# Shaping a nanobody against a Methanomicrobiales nucleotidyltransferase

Target, a nucleotidyltransferase from Methanomicrobiales: MVGPRTVQEHKRRLESELQVFVDHWSRDPSIKKIILFGSVARGDVHRSSDLDLIIIQETDKKFLSRLEPFYRDARIAMDILVYTPEEFAAMMEGVFLKNALRDGVVIYEAGTGKRRKQMAETSGA

Starting nanobody (VHH), numbered sequentially along the chain: EVQLVESGGGLVQAGESLRLSCAASGSDGGFGYTGWYRQPPGKQREGVAAIFISGITQYAESVKGRFAISKANAKNTVYLQMNSLRPEDTAVYYCKVRQGSRSYWGQGTQVTVSS

Computed backbone of the complex, before any changes:
């Protein structure tokens, strides 16, 4: 048994940090959508897994300036990609985004009044 | 503590290329994204390119198609290949790494592109 004690401990940590992240950022009206992708979205959590998120945000900020607030609050390894709605629509033609979105899970979407807690659903009680 | 050393800057003619390097030391290897920023004379620092843990890259529109960011994890080094340089690319270029909630910046390397 090499490395972290259990995958389940890591999965619980990732789920907890994701919940905190979504609770915080869903309050910002500029945030239109949060998409979980990568190994966590597929359910293939390993001890080295990180959170991979795509955020759709209405913003005039340039691409790197828009990253800083999201990373400032990060407490675990995360990849946080930020696109405007227009950029996201244009990037849907890219091979990478198509592959990432195939297994991606929308965990928050503005205007529906609902949050999607896909990871919490699997660990329910 | 993380220390970053940028290198590869210099004076070149428009249309030429440069490759910048950002070597990290003192790191335990837990970085988030690594970014290249630049500060043109008399202007605000602006983001140029980023590479994420996953290897995904993003670019400012003004450099897309001309610049390429990459990393060599075994060397703790991030590169910025700058092709088809223009006078407006003249700036001090900085690398930045994010480790947890903390950001670390290099001291900068000057890139000057003459017409």
């Amino acid at each position: 048994m090499v490395g972290p004690r259990t995958v389940q401990e890591h999965k619980r940590r990732l789920e907890s940090e994701l919940q905190v992240f979504v609770d915080h950022w869903s309050r910002d009206p500029s945030i239109k959508k949060i998409i979980l992708f990568g190994s966590v979205a597929r359910g293939d959590v390993h001890r080295s897994s990180d959170l991979d998120l795509i955020i759709i945000q209405e913003t005039d900020k340039k691409f790197l300036s828009r990253l800083e607030p999201f990373y400032r609050d990060a407490r675990i390894a995360m990849d946080i990609l930020v696109y405007t709605p227009e950029e996201f629509a244009a990037m849907m033609e890219g091979v990478f985004l198509k592959n990432a979105l195939r297994d991606g899970v929308v965990i928050y979407e503005a205007g529906t009044g609902k949050r999607r807690k896909q990871m919490a659903e699997t660990s329910g009680a | 503590e993380v220390q970053l050393v940028e290198s590869g800057g210099g004076l070149v003619q428009a249309g030429e290329s440069l490759r910048l390097s950002c070597a990290a030391s003192g790191s335990d290897g837990g970085f988030g994204y690594t970014g290249w920023y630049r500060q043109p004379p008399g202007k605000q620092r602006e983001g140029v390119a980023a590479i994420f843990i996953s290897g995904i890259t993003q670019y400012a529109e003004s450099v897309k198609g001309r610049f390429a960011i990459s990393k060599a994890n075994a060397k703790n080094t991030v590169y910025l290949q700058m092709n088809s340089l223009r006078p407006e690319d003249t700036a001090v270029y900085y690398c930045k790494v994010r480790q947890g909630s903390r950001s670390y910046w290099g001291q900068g390397t000057q890139v000057t592109v003459s017409s």

All structures and effects on binding described here come from a structure prediction model, and none was measured in a laboratory.

## 1. What does I56R + Q58L + R98Q + S101G do to the starting design?

Result: Predicted affinity increases. In CDR2, I56 lies against the target's F37, L81 and F96, whereas R56 keeps F96 and forms salt bridges with the target's D52 and D79. L58 offers a nonpolar side chain to the same F63 and L81 that glutamine touched. In CDR3, Q98 gives up the arginine's salt bridge to target E68, while G101 makes backbone hydrogen bonds with target Y71 and R72.

Better charge pairing and a closer backbone fit may both help, but their effects cannot be separated. This mutant becomes the best design so far.

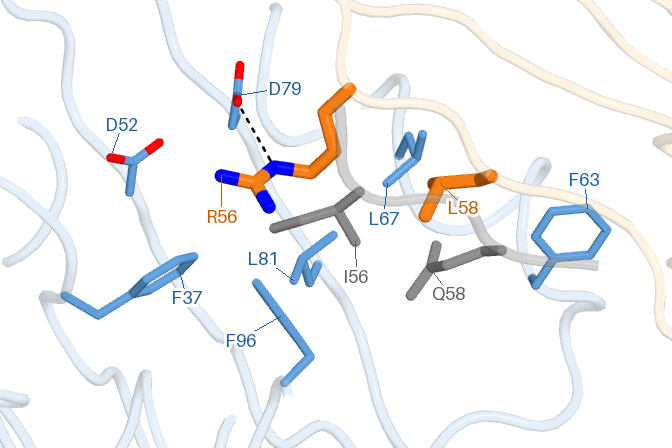
I56R and Q58L near target F37, D52, F63, D79, L81 and F96, with old side chains gray, new ones orange and target residues blue. Only one of the repeated predictions is pictured each time, with dashes for its possible hydrogen bonds; the text counts only contacts that most of the models share.

## 2. How does G32N + Y33Q + G100R + G101K fare?

Result: Predicted binding is much weaker, and the model cannot place the nanobody reliably. The mutant removes the CDR1 ring of Y33, which rests on the target's L67, E68 and Y71. It also adds side chains at glycines in CDR1 and CDR3, including G101, whose backbone pairs with the target's. Lost packing or crowding could be responsible.

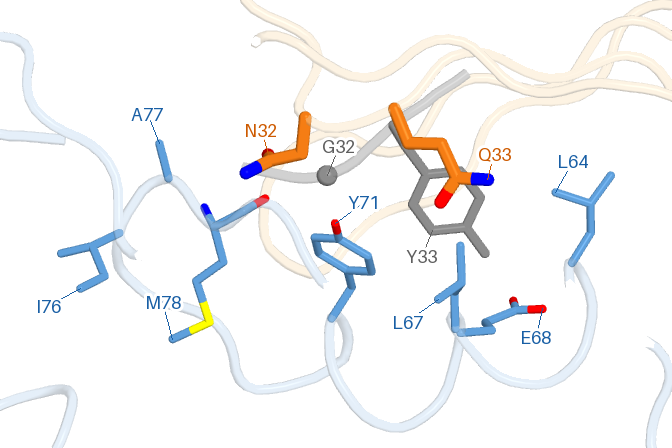
Y33Q and G32N beside target L64, L67, E68, Y71 and M78.

## 3. What follows from F52M + R56F + L58M + G100W?

Result: The calculation strongly disfavors it. In CDR2, F56 settles among the target's L81, Y83, M91 and F96 but cannot form salt bridges with D52 and D79. M52 trades target D79 for L81, which M58 no longer reaches. In CDR3, W100 gains contact with target I76 and A77, while the binder's G101 loses its bond to R72. The added hydrophobic contact apparently fails to repay the lost polar interactions.

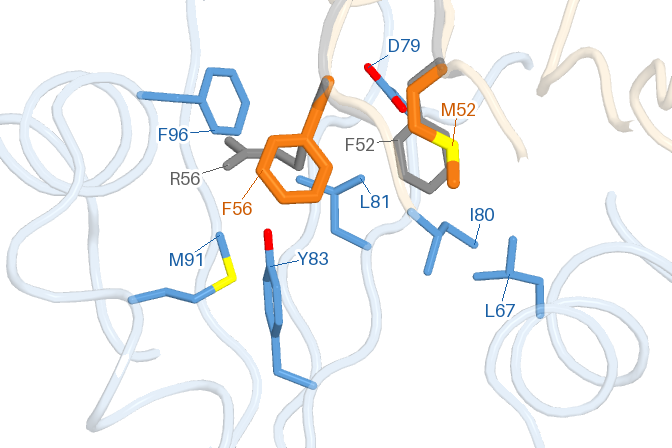
R56F and F52M near target L67, D79, L81, Y83, M91 and F96, with the old binder laid onto the new pose.

## 4. What happens with F31Y + Y33N + F52D + R56N?

Result: The mutant is predicted to bind far worse, with no trustworthy placement on the target. Y31 adds a hydroxyl to a CDR1 ring lying along target residues A74 to A77. The binder's Y33 and F52, both against target L67, become small and polar, and N56 lacks the arginine's charge. D52 on the binder would also put an acid near the target's D79, a plausible source of repulsion.

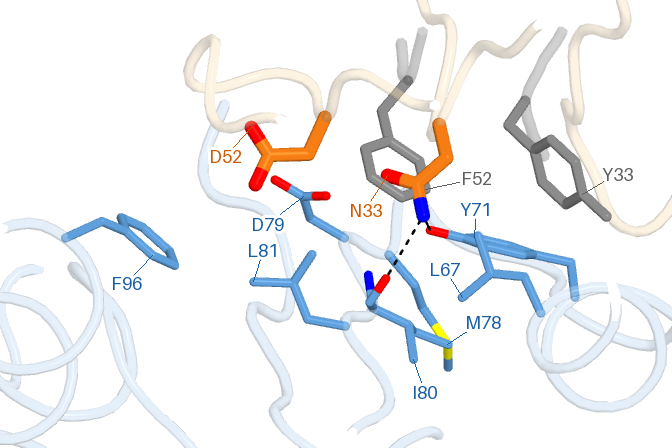
Y33N and F52D with target L67, Y71, D79 and L81.

## 5. What is the effect of F31T + S54I?

Result: Predicted affinity decreases sharply, and the binding geometry becomes uncertain. Threonine in CDR1 offers less surface than F31 does to the target's A74 to A77 loop. Isoleucine in CDR2 cannot make the side-chain hydrogen bond that S54 gives to target D79. Either loss could matter.

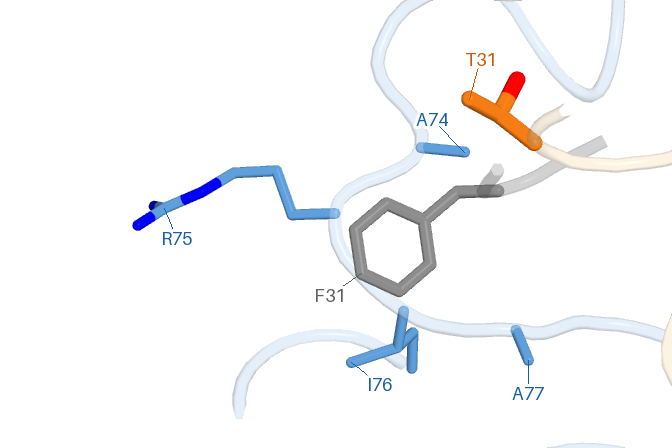
F31T beside target A74, R75, I76 and A77, with the mutant laid onto the earlier design's pose.

## 6. What does F52M do on its own?

Result: Predicted binding is weaker. Methionine at this CDR2 position keeps the phenylalanine's contacts with target L67 and D79 and adds Y71, but the binder's R56 loses its salt bridge to target D52. The rigid ring may hold the surrounding loop in place better than a flexible chain does.

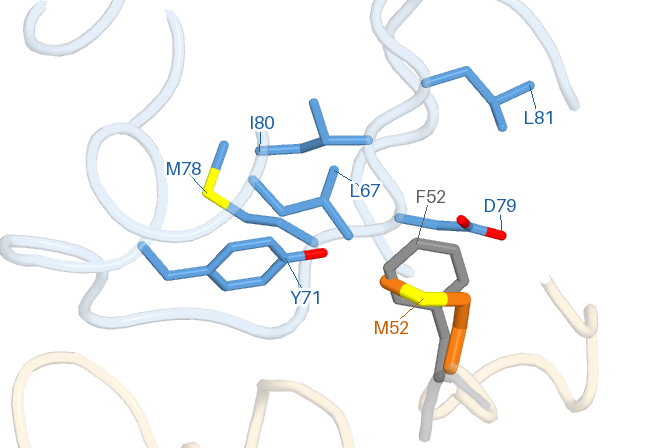
F52M among target L67, Y71, D79 and L81.

## 7. How does the design respond to S103R?

Result: It is predicted to bind worse. S103 in CDR3 only grazes the target's E68, while arginine lies against it and forms a salt bridge. The contacts do not explain the decline, which shows that an extra charge pair need not improve a prediction.

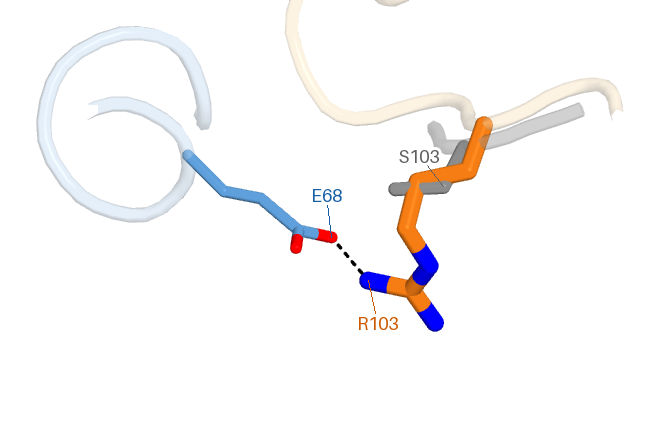
S103R next to target E68.

## 8. Where does G32A + F52L + I53R + R56I lead?

Result: The combination is disfavored by the calculation. A32 in CDR1 gains contact with target Y71, and R53 in CDR2 forms a salt bridge with target D50. However, L52 no longer reaches target L67, and I56 keeps F96 without the salt bridges to D52 and D79. The binder's F31 and G101 also lose some contacts. The losses seem to outweigh the gains, though no single mutation can be blamed.

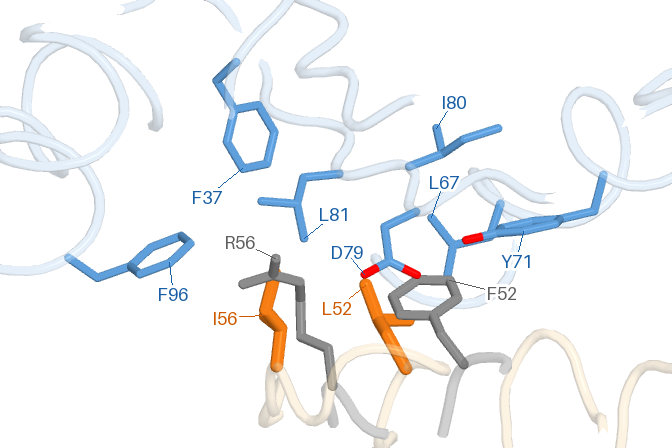
F52L and R56I near target F37, L67, D79, L81 and F96.

## 9. What changes with R56H?

Result: Predicted affinity decreases. Histidine rests against the target's F37 and F96, and its CDR2 neighbors at 53 and 54 gain backbone hydrogen bonds to target D79. Being shorter and mostly uncharged, it does not reproduce the arginine's salt bridges with D52 and D79. This lone mutation suggests that reach and positive charge matter here.

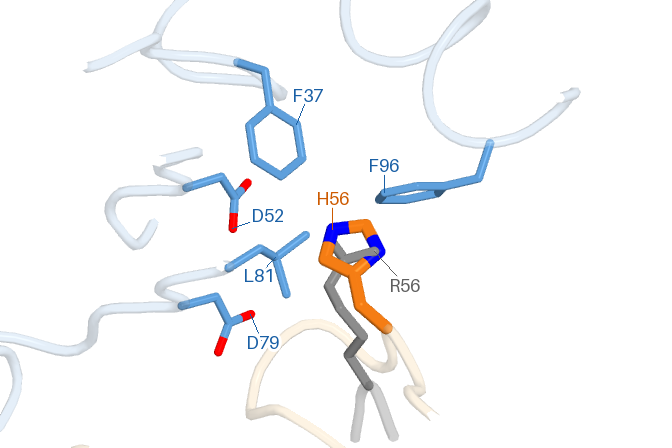
R56H with target F37, D52, D79 and F96.

## 10. How does G32I + G101A turn out?

Result: Predicted binding is far weaker, and the model finds no dependable arrangement for the complex. G32 in CDR1 sits at the edge of target Y71, and G101 in CDR3 bonds to the backbone of Y71 and R72. A branched side chain may fit poorly at 32, or even a methyl group may disturb the close approach at 101. The paired change cannot distinguish these possibilities.

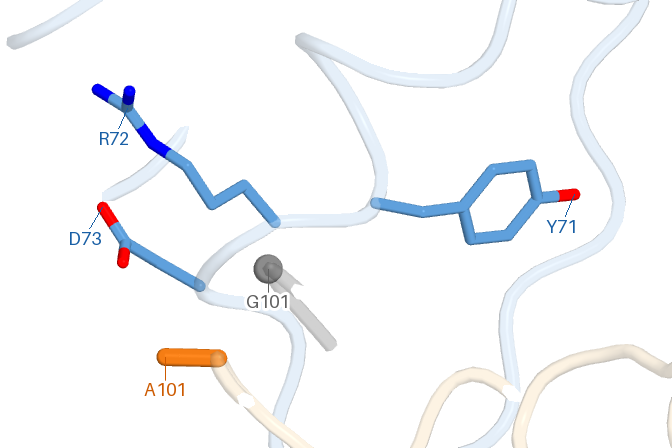
G101A beside target Y71, R72 and D73.

## 11. What comes of G32Q + I53R?

Result: The mutant is predicted to bind better. Where glycine offered little, Q32 in CDR1 lies against target Y71 and hydrogen-bonds to the backbone of I76 and M78. R53 in CDR2 makes fuller contact with target A77 than isoleucine did. Meanwhile, the binder's F31 loses target R75 and I76, and G101 loses its bond to R72.

Glutamine's reach and amide group suit exposed backbone, a likely benefit, although neither mutation is tested alone. Both are carried forward in the new best design so far.

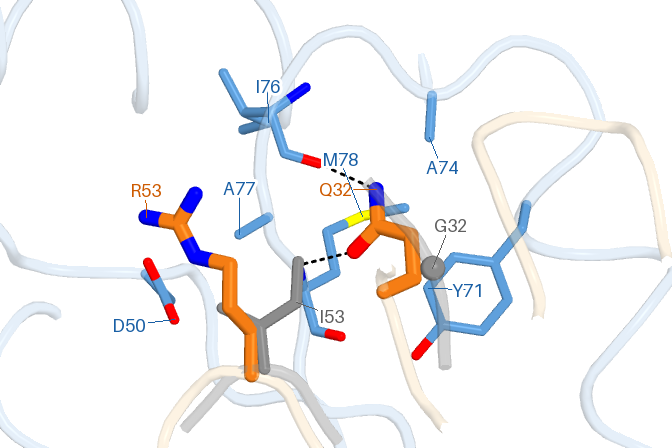
G32Q and I53R near target Y71, I76, A77 and M78.

## 12. What does S54N do?

Result: Predicted affinity decreases steeply. Serine in CDR2 hydrogen-bonds to target D79, whereas asparagine hardly contacts it. Other binder contacts go too: R56 with target D52, L58 with L81, and S103 with E68. A small hydroxyl appears to fit here in a way that a larger polar group cannot match.

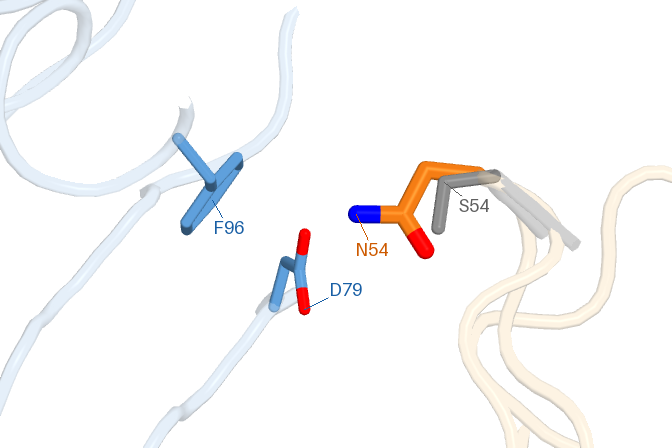
S54N near target D79 and F96, with the old binder laid onto the new pose.

## 13. What is the outcome of A50L?

Result: The calculation favors it. Alanine in CDR2 touches only target L64, while leucine reaches L67 as well, probably filling space against this hydrophobic patch. The binder's L58 also gains L64. In the framework, Y37 exchanges packing on L64 for a hydrogen bond to its backbone, and A60 loses target F63. L50 joins the best design so far.

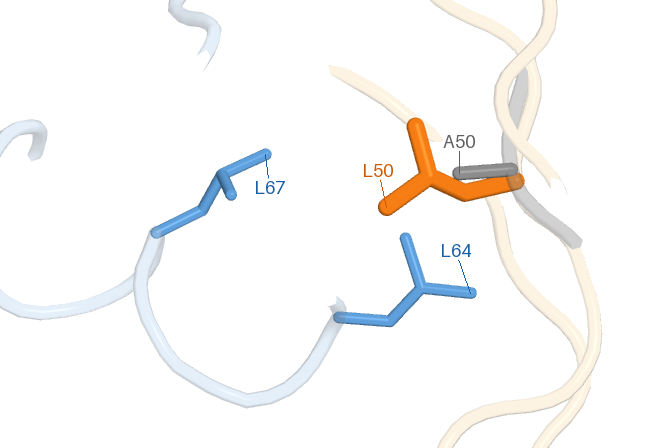
A50L beside target L64 and L67.

## 14. How does F52W + S54T + R56Y + S103G perform?

Result: It is predicted to bind much worse, and its position on the target is unresolved. In CDR2, the mutant enlarges the ring that meets target L67, D79 and I80, adds a branch to the serine bonded to D79, and removes the charge facing D52 and D79. In CDR3, it deletes the hydroxyl that now bonds to target E68. Disturbing so much around D79 may be the main cost.

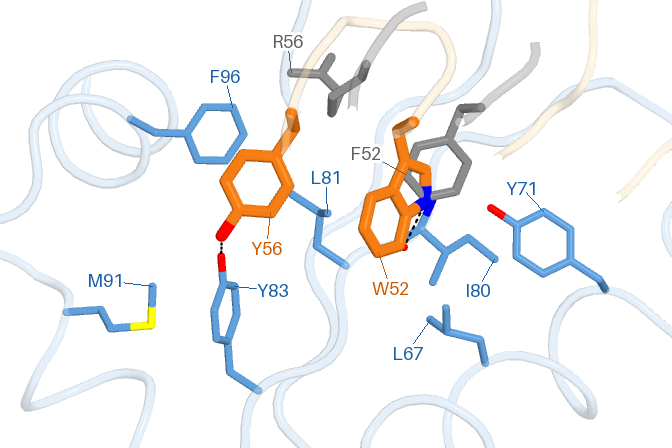
F52W and R56Y near target L67, I80, L81, Y83 and F96.

## 15. What happens with F52W + L58G?

Result: Predicted binding is much weaker. W52 spreads onto the target's F63 and L81 and hydrogen-bonds to the I80 backbone. Its CDR2 neighbor G58, however, keeps almost none of leucine's contact with F63, L64 and L81. The framework also loses the Y37 bond to target L64 and the E46 salt bridge to target K62. The larger ring seems unable to replace the leucine, and may itself shift the fit.

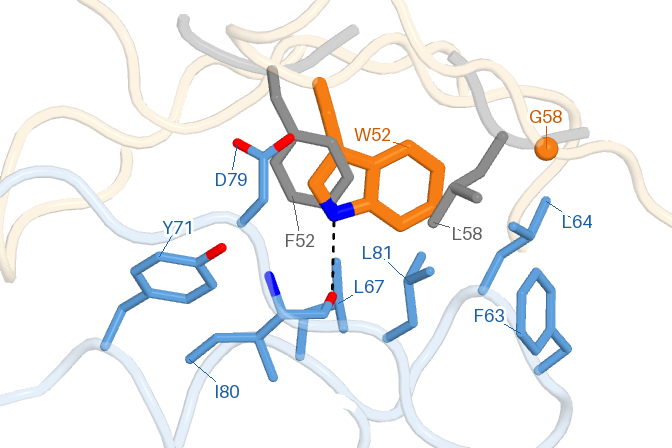
F52W and L58G with target F63, L64, L67, D79, I80 and L81.

## 16. What effect does Y33L have?

Result: The mutation is heavily disfavored by the calculation. Tyrosine in CDR1 spans the target's L67 and Y71, but leucine touches only Y71. Hydrogen bonds from the binder's Q32, Y37 and G101 to the backbone of target M78, L64 and Y71, respectively, disappear, although R53 gains a salt bridge to target D50. The broad ring probably seats several parts of the nanobody at once.

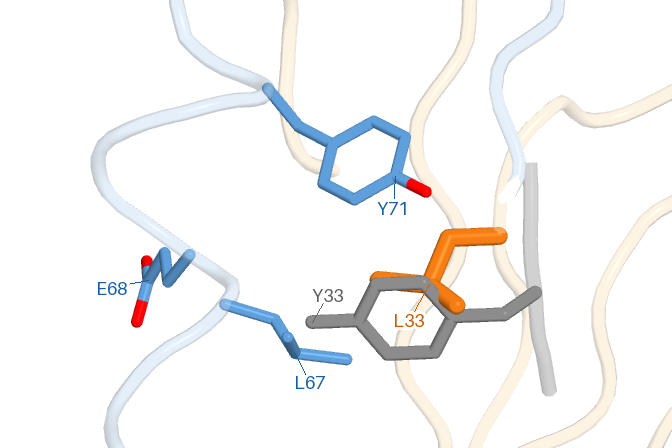
Y33L beside target L67, E68 and Y71.

## 17. How does Y33K + F52V + S54I + R56Y fare?

Result: Predicted affinity decreases greatly, with no credible model of the complex. The mutant removes the CDR1 and CDR2 rings that meet target L67, along with the hydroxyl and positive charge that engage target D79. Each position has already proved sensitive to a lone mutation, so several losses may combine.

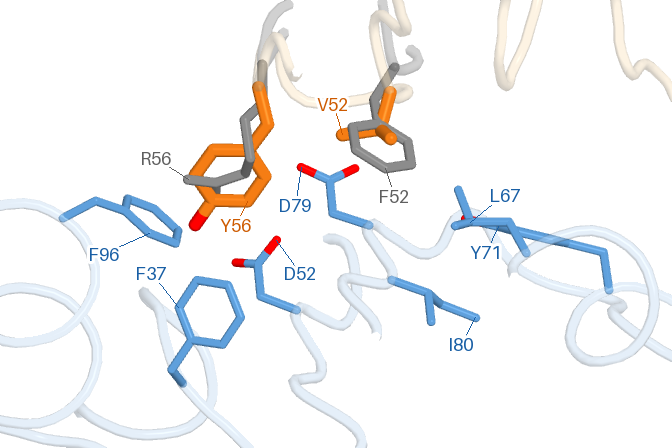
R56Y and F52V near target F37, D52, L67, D79 and I80, with the mutant laid onto the earlier design's pose.

## 18. What follows from S54H?

Result: The mutant is predicted to bind worse. Histidine gives up the serine's bond to target D79 and instead hydrogen-bonds to D50 and the S48 backbone. Its CDR2 neighbor R53 engages the same target residues, and R56 gains F96. As with asparagine, losing the D79 bond accompanies a poorer prediction, and the new contacts apparently do not compensate.

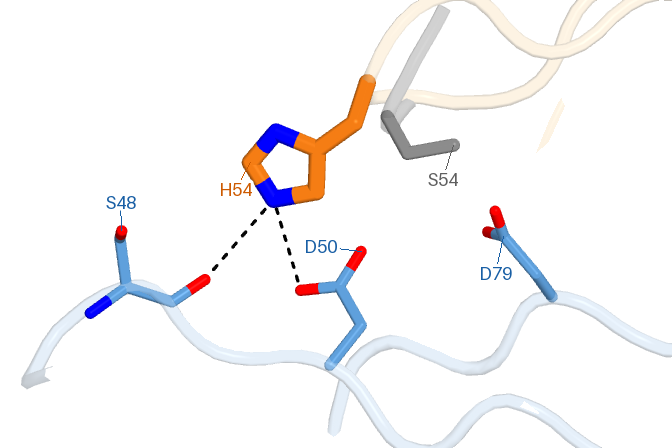
S54H with target S48, D50 and D79.

## 19. What does F52I + S54T + R56Y + L58P do?

Result: Predicted binding is far weaker, and the model settles on no reliable orientation. All the mutations lie in CDR2. They replace the ring against target L67, alter the hydroxyl-bearing residue at D79 and remove the salt bridges to D52 and D79. Proline also displaces the leucine on target F63, L64 and L81 and may distort the backbone. Their individual effects remain unknown.

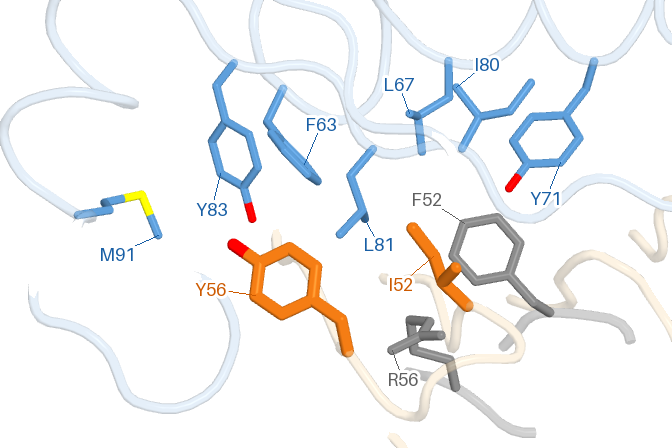
F52I and R56Y near target F63, L67, I80, L81 and Y83.

## What does this target want from a binder?

The best design overall is mutant 13, which carries G32Q + A50L + I53R + I56R + Q58L + R98Q + S101G. It is predicted to bind far better than the starting design, and its interface is modelled with confidence.

Its sequence: EVQLVESGGGLVQAGESLRLSCAASGSDGGFQYTGWYRQPPGKQREGVALIFRSGRTLYAESVKGRFAISKANAKNTVYLQMNSLRPEDTAVYYCKVQQGGRSYWGQGTQVTVSS

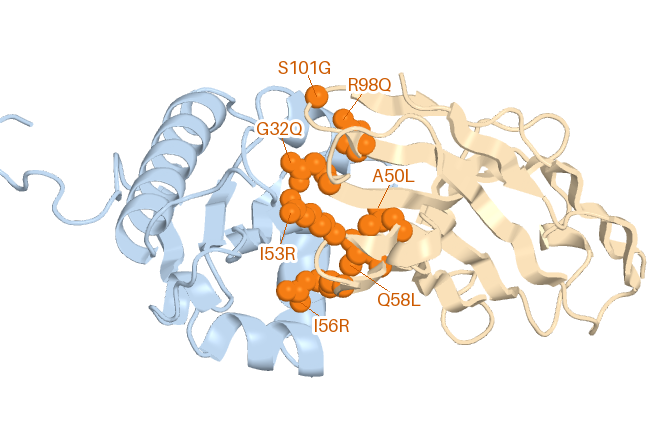
The whole final complex, with the target pale blue, the binder pale orange and side chains that differ from the start as orange spheres.

The predictions favor close hydrophobic coverage of the target's F63, L64, L67, Y71 and L81. The binder supplies this with aromatic rings at Y33 and F52 and leucines at 50 and 58. Lone mutations support the choices at 33, 50 and 52, while L58 is tested only in combinations.

At the target's acidic D52 and D79, the predictions favor a long, positive arginine at binder position 56, with a small serine at 54 bonding to D79. The favored design also engages target backbone, using Q32 for I76 and M78, Y37 for L64 and G101 for Y71. Binder E46 pairs with target K62, and binder K96 and S103 meet target E68. Of these polar contacts outside CDR2, most are not tested individually.

The calculations argue against removing the rings at 33 or 52, enlarging S54, or giving up the charge at 56. They also disfavor the mutants that replace L58 or G101, though other changes always accompany those. Extra contacts alone are a poor guide: R103 and H54 both add them, yet each lowers predicted affinity.